Editing a minibinder against a universal stress protein

The binder covers a surface formed mainly by one helix of a universal stress protein from an Anaerolineales bacterium. Leucines, methionines, a tryptophan and a glutamate line this helix, which is flanked by a glycine-rich loop and a loop carrying proline and phenylalanine.

Target sequence: MSGIVCALRGGQGSLAVRQRAIQRARERDLPLTFLSIIDLKPFAQVDEMMLPALASELAWMTEVLARLAMQQAQQQGVEAHIMIRKGDVATEINRFLRESEANLLLLGAPRGTTANVFGDDAVEQFAVSIQNETGVPVEIARPEQI

Starting binder, 78 residues: MDRFRAAIELIKSLVDDPEMKEIIERFGDRVEKYFKKFEKKNKDKEEHIKFFKDHLLLLVHFMGLPELFEKALKILKQ

All structures and binding outcomes here are computational estimates, and none has been measured. Each mutant is built from and compared with the current lead, initially the starting binder. Edits and the residues they replace always belong to the binder.

The first mutant is L14D + E19M + H61N. L14 grazes target Q12, E19 contacts target R18, L68 and Q72, and H61 rests against target P42 and F43. Computed binding is essentially unchanged, so the starting binder stays. D14 forms a salt bridge with target R111, M19 trades polar bonds for nonpolar contact, and N61 loses target P42. Gains and losses may cancel.

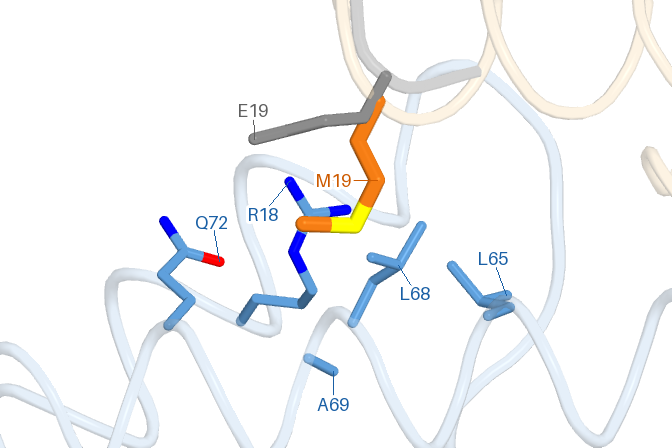
E19M beside target R18, L65, L68 and Q72, with the old side chain gray, the new one orange and target residues blue. Only one of the repeated predictions is pictured each time, with dashes for its possible hydrogen bonds; only those that persist from model to model count as bonds in the text.

In E19D + Y34R + H55F, E19 starts with a salt bridge to target R18, Y34 has no lasting contact, and H55 touches only target L54. The mutant is predicted to strengthen binding and becomes the current lead. D19 preserves the glutamate's contacts, R34 forms a salt bridge with target E57, and F55 spreads across target M50, A53, L54 and E57. Charge pairing and a broader nonpolar contact plausibly both help.

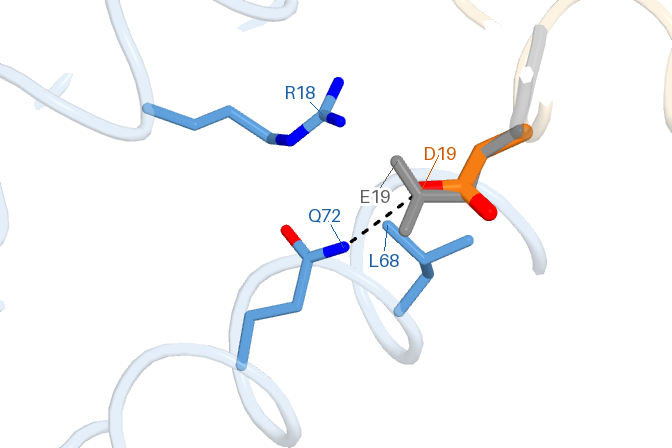
E19D beside target R18, L68 and Q72.

D19V + D54N + G64A alters D19, paired with target R18; D54, against target V46 and L54; and G64, just reaching target R9 and V117. The calculation shows no clear preference, and the lead stands. N54 keeps the same neighbors, A64 meets target R9, and V19 gives up the salt bridge, suggesting that this bond is dispensable.

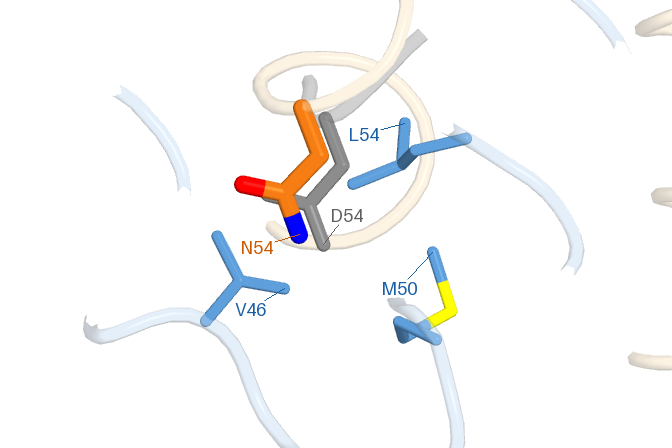
D54N near target V46, M50 and L54.

Next comes K53S + D54Y + L58V. K53 is off the interface, D54 meets target V46 and L54, and L58 touches target F43, L54, E57, L58 and M61. Computed binding goes up, and all three edits join the current lead. Y54 extends to target D47 and M50. V58 covers less, but binder L59 now reaches target M61, and binder H61 hydrogen-bonds to the target D39 backbone. The smaller valine may let its neighbors settle closer, though no edit is tested alone.

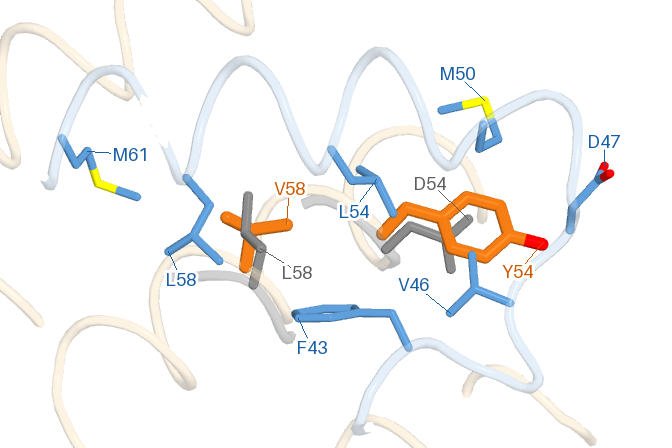
L58V and D54Y among target F43, V46, M50, L54 and L58.

In V15E + R30M + F62K, V15 touches target G11, and R30 lies against target W60 while pairing with target E57. F62 contacts target G10, L58, M61 and L65, with a backbone hydrogen bond to G10. The calculation strongly disfavors the mutant. The binder repositions, E15 disengages, and M30 loses the salt bridge. K62 puts a charge among nonpolar side chains, probably a cost despite its hydrogen bond to target T62.

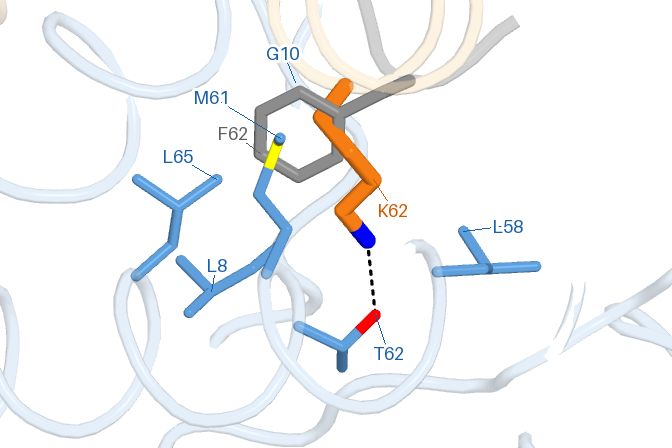
F62K near target G10, L58, M61, T62 and L65.

R30A + R34Q + M63D replaces both arginines paired with target E57, along with M63, which touches target G11. Computed binding falls sharply. A30 scarcely reaches the target, Q34 offers a neutral hydrogen bond to E57, and D63 stays against G11. Leaving the target glutamate without its positive partners is a likely cause.

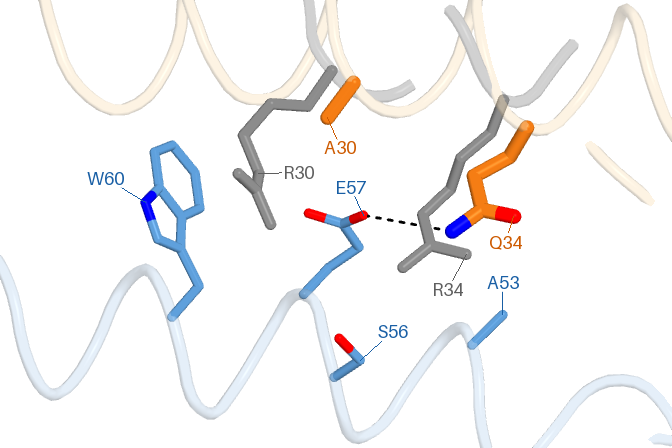
R34Q and R30A near target A53, E57 and W60.

For R26I + V58F + F62I, the original contacts are R26 with target W60, V58 with target F43, L54 and L58, and F62 with target G10 and the nearby helix. The mutant is predicted to weaken binding greatly. I26 retains W60, but I62 keeps only target L58, and binder H61 loses its hydrogen bond. Added bulk at 58 apparently cannot replace the ring at 62.

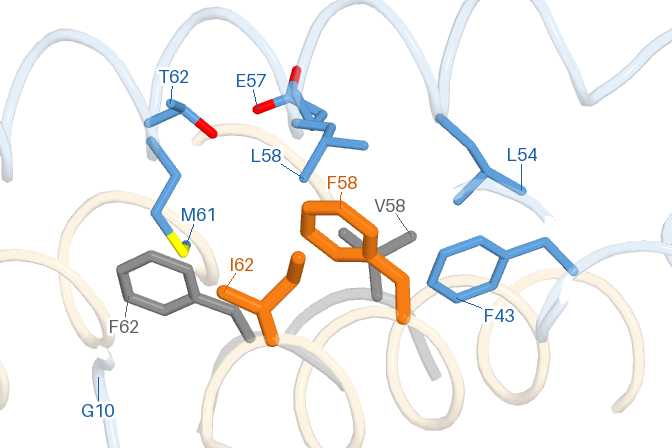
F62I and V58F near target G10, F43, L54, L58 and M61.

I23V + R30W + H61V changes I23, against target M61, V64 and L65; R30, against target E57 and W60; and H61, bonded to target D39. Computed binding drops steeply. V23 only skims the surface, W30 makes no lasting contact, and V61 keeps its nonpolar contacts but cannot form the side-chain hydrogen bond. A large ring seems a poor substitute for arginine's flexible, charged reach.

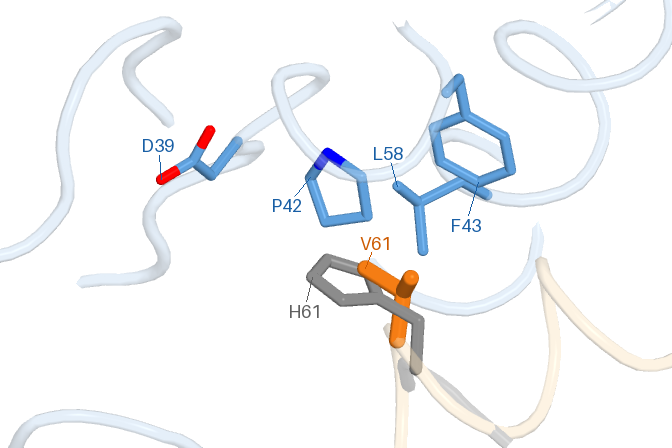
H61V beside target D39, P42, F43 and L58.

F27A + F51I + F69L removes rings that touch, respectively, target E57 and M61, target M50, and target P42 and F43. The mutant is heavily disfavored by the calculation. I51 retains its partner, but A27 keeps only M61 and L69 loses its hold. The smaller side chains probably leave nonpolar surface uncovered.

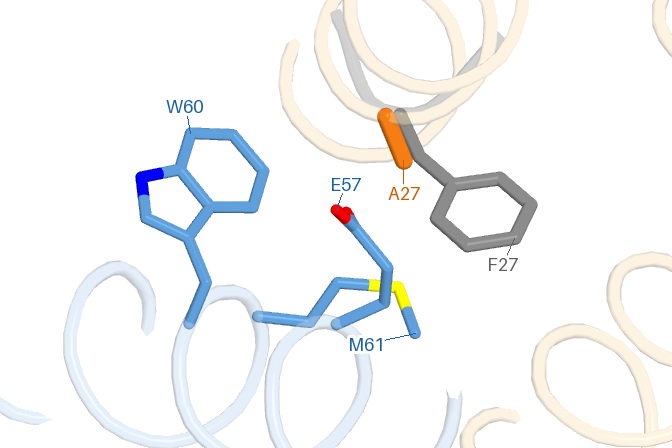
F27A near target E57, W60 and M61.

In F27M + H61F + F62Q, F27 begins against target E57 and M61, H61 bonds to target D39, and F62 bridges target G10 and the helix. Computed binding goes far down. M27 keeps its partners, while F61 loses the hydrogen bond and Q62 loses target G10 and L65. Polar glutamine is likely ill suited to this greasy site.

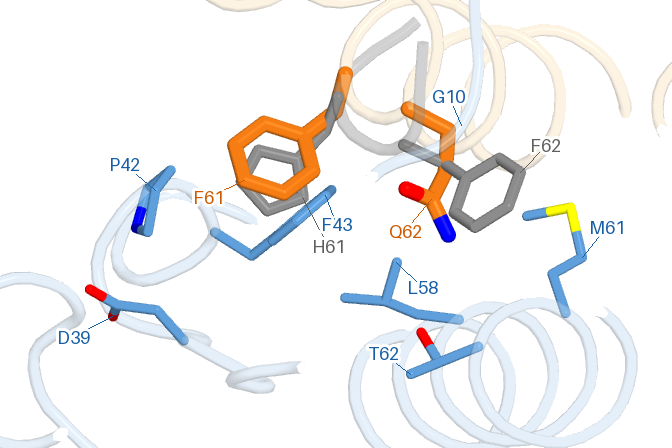
F62Q and H61F near target G10, D39, F43, L58 and M61.

M20L + K33A + N42T combines M20, which touches target G10 and L65, with two positions outside the interface. Predicted binding holds level, and the lead is kept. A33 and T42 remain uninvolved, while L20 contacts target G10 and G11. Another nonpolar side chain apparently serves here.

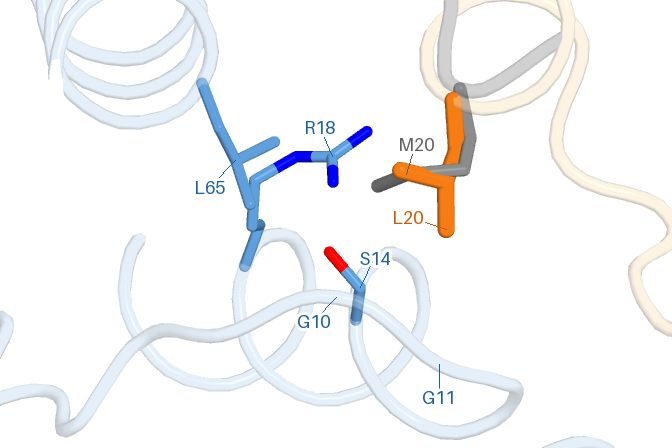
M20L near target G10, G11 and L65.

Y54D + F55H + E70P restores two starting residues. Y54 and F55 together cover the target from V46 to E57, whereas E70 makes no contact. The mutant is predicted to weaken binding. Neither D54 nor H55 reaches target M50, and binder F69 leaves its loop contacts. Reduced coverage is a plausible cause, although proline may also disturb the binder's fourth helix.

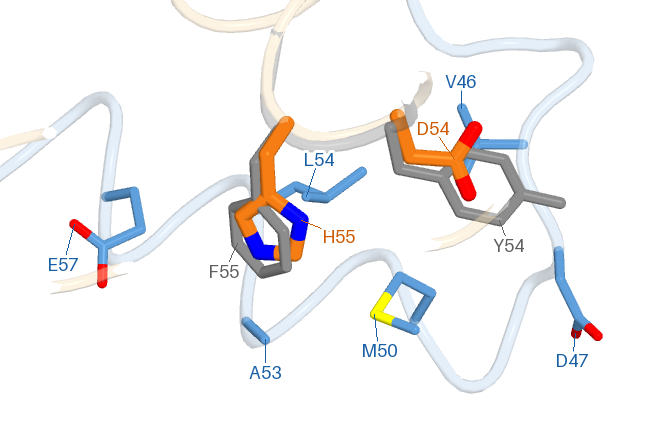
Y54D and F55H near target V46, M50, A53 and L54.

In D19E + Y54E + A72L, D19 touches target L68, Y54 touches target V46, D47, M50 and L54, and A72 has no target partner. Computed binding stays about the same, leaving the lead in place. E19 pairs with target R18, L72 makes no contact, and E54 still reaches target V46, M50 and L54. Reach may matter more than aromaticity at 54.

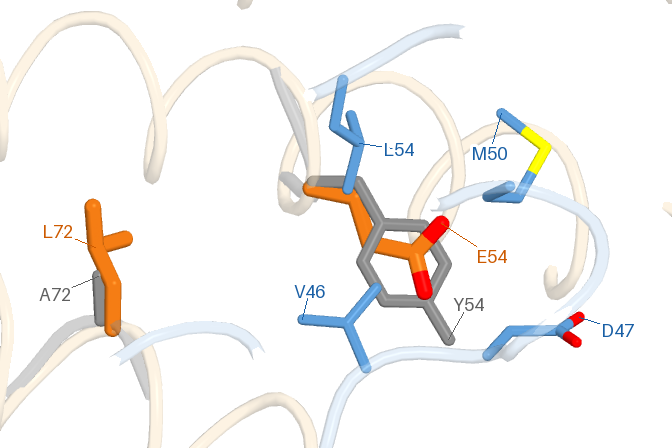
Y54E and A72L, with target V46, D47, M50 and L54.

D16S + M20D + R30L edits the noncontacting D16, M20 beside target G10 and L65, and R30 beside target E57 and W60. The calculation disfavors it by a wide margin. D20 exchanges nonpolar contact for a hydrogen bond to the target G11 backbone. L30 keeps W60, but both it and binder R34 lose contact with E57, again implicating that charge pairing.

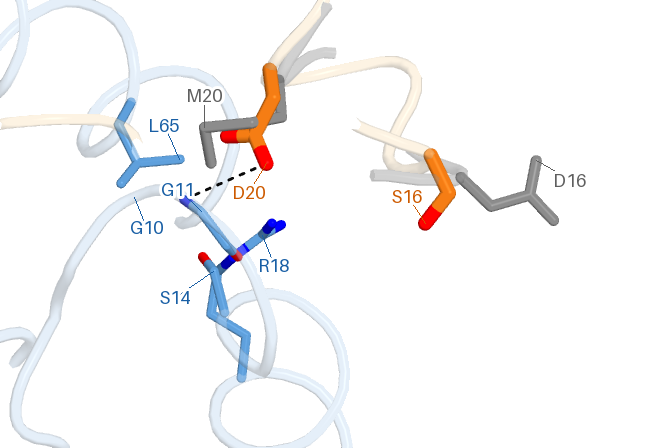
M20D and D16S near target G10, G11, S14 and L65.

M20K + H61N + M63L replaces M20, against target G10 and L65; H61, against target D39, P42, F43 and L58; and M63, against target G11. Computed binding goes down. K20 and L63 hydrogen-bond to the glycine-rich loop, but K20 loses target L65, N61 keeps only target F43, and binder F69 disengages. H61N appeared earlier without a net cost, so the lost nonpolar contacts may matter collectively.

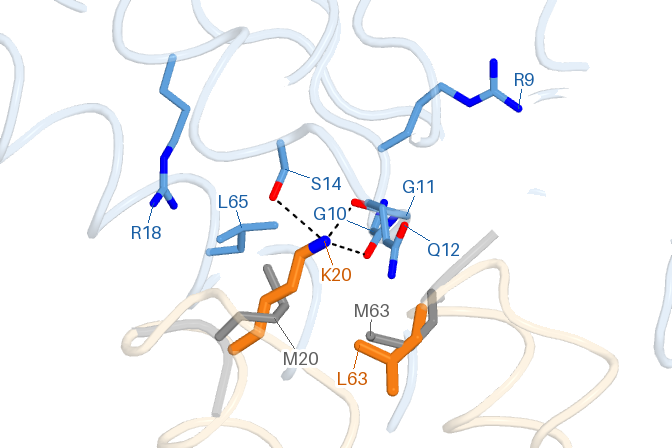
M20K and M63L near target G10, G11, S14 and L65.

In D17N + E67D + K77E, D17 touches target L15 and pairs with target R18, E67 brushes target F118, and K77 hydrogen-bonds to target Q45. The calculation disfavors the mutant. N17 bonds to target S14 instead, while D67, E77 and binder F69 make no lasting contact. Several peripheral losses probably add up.

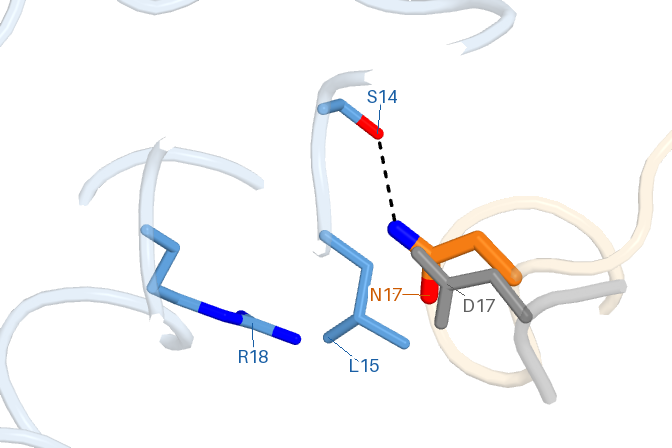
D17N beside target S14, L15 and R18.

D17E + L57E + F62I alters D17 at target L15 and R18, L57 at the edge of target F43, and F62 between target G10 and the helix. Predicted binding declines. E17 keeps the salt bridge but loses L15, and E57 of the binder lies against target F43. I62 retains the helix contacts but loses G10, suggesting that nonpolar character alone is insufficient.

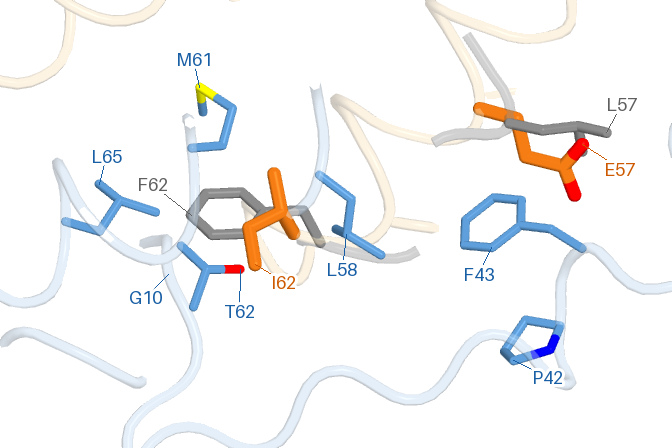
F62I and L57E near target G10, F43, L58, M61 and L65.

In R26E + R34D + F62L, R26 rests against target W60, R34 pairs with target E57, and F62 spans target G10 to L65. The mutant is predicted to weaken binding severely. The binder shifts, E26 retains W60, and L62 loses G10 and L65. D34 places a negative charge beside target E57, probably turning attraction into repulsion.

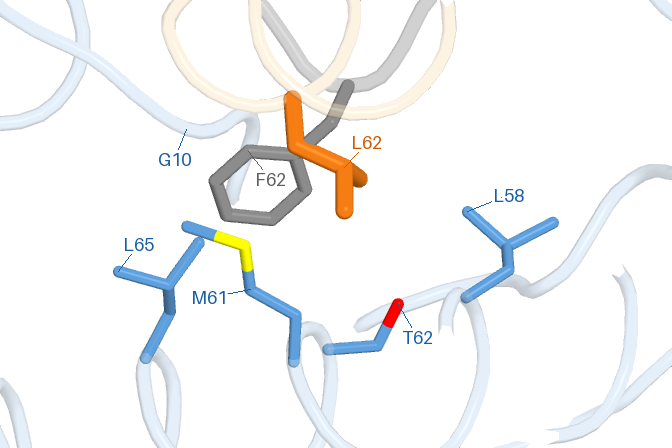
F62L near target G10, L58, M61 and L65.

Y54W + F55L + F62L changes Y54 and F55, both over target M50 and L54, and F62, beside target G10 and the helix. Computed binding is lower. W54 reaches target Q45, but L55 loses target A53 and E57, and L62 loses target G10 and L65. The leucines seem to cover too little surface.

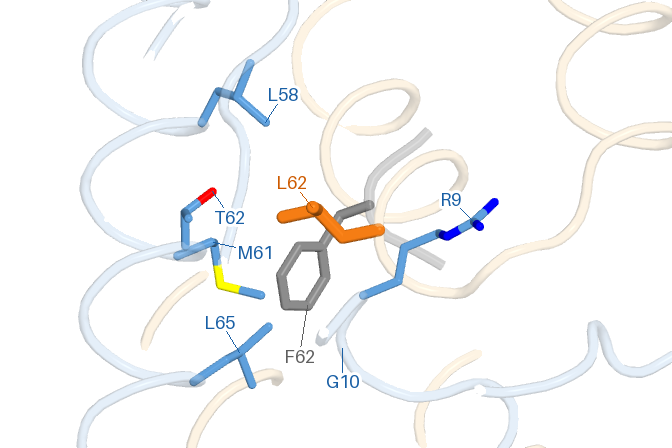
F62L beside target R9, G10, L58, M61 and L65.

The best design is therefore the fourth mutant, carrying E19D + Y34R + K53S + D54Y + H55F + L58V. It has a confidently modelled interface and is predicted to bind far more strongly than the starting binder.

Final binder: MDRFRAAIELIKSLVDDPDMKEIIERFGDRVEKRFKKFEKKNKDKEEHIKFFSYFLLVLVHFMGLPELFEKALKILKQ

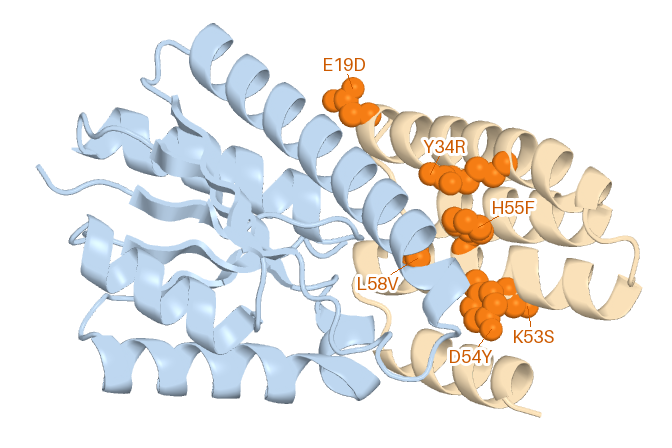
The whole final complex, with the target pale blue, the binder pale orange and side chains that differ from the start as orange spheres.

Because edits always come in groups, lessons about single positions are inferences. The predictions favor broad nonpolar coverage of the target helix: binder F62 linking target G10 with L58, M61 and L65; I23 and F27 around target M61; and F55 over target M50 and L54. Every mutant that replaces F62 is disfavored. They also favor arginines at binder positions 30 and 34, facing target E57.

Binder H61 and F69 cover target P42 and F43, and D17 anchors the edge at target L15 and R18. Compact valine suits binder position 58, methionine or leucine suits 20, and tyrosine or glutamate provides reach at 54, while 19 tolerates varied chemistry. The predictions argue against charges at binder positions 20 and 62, an acid facing target E57, and shrinking the aromatic side chains at 27, 55, 62 and 69.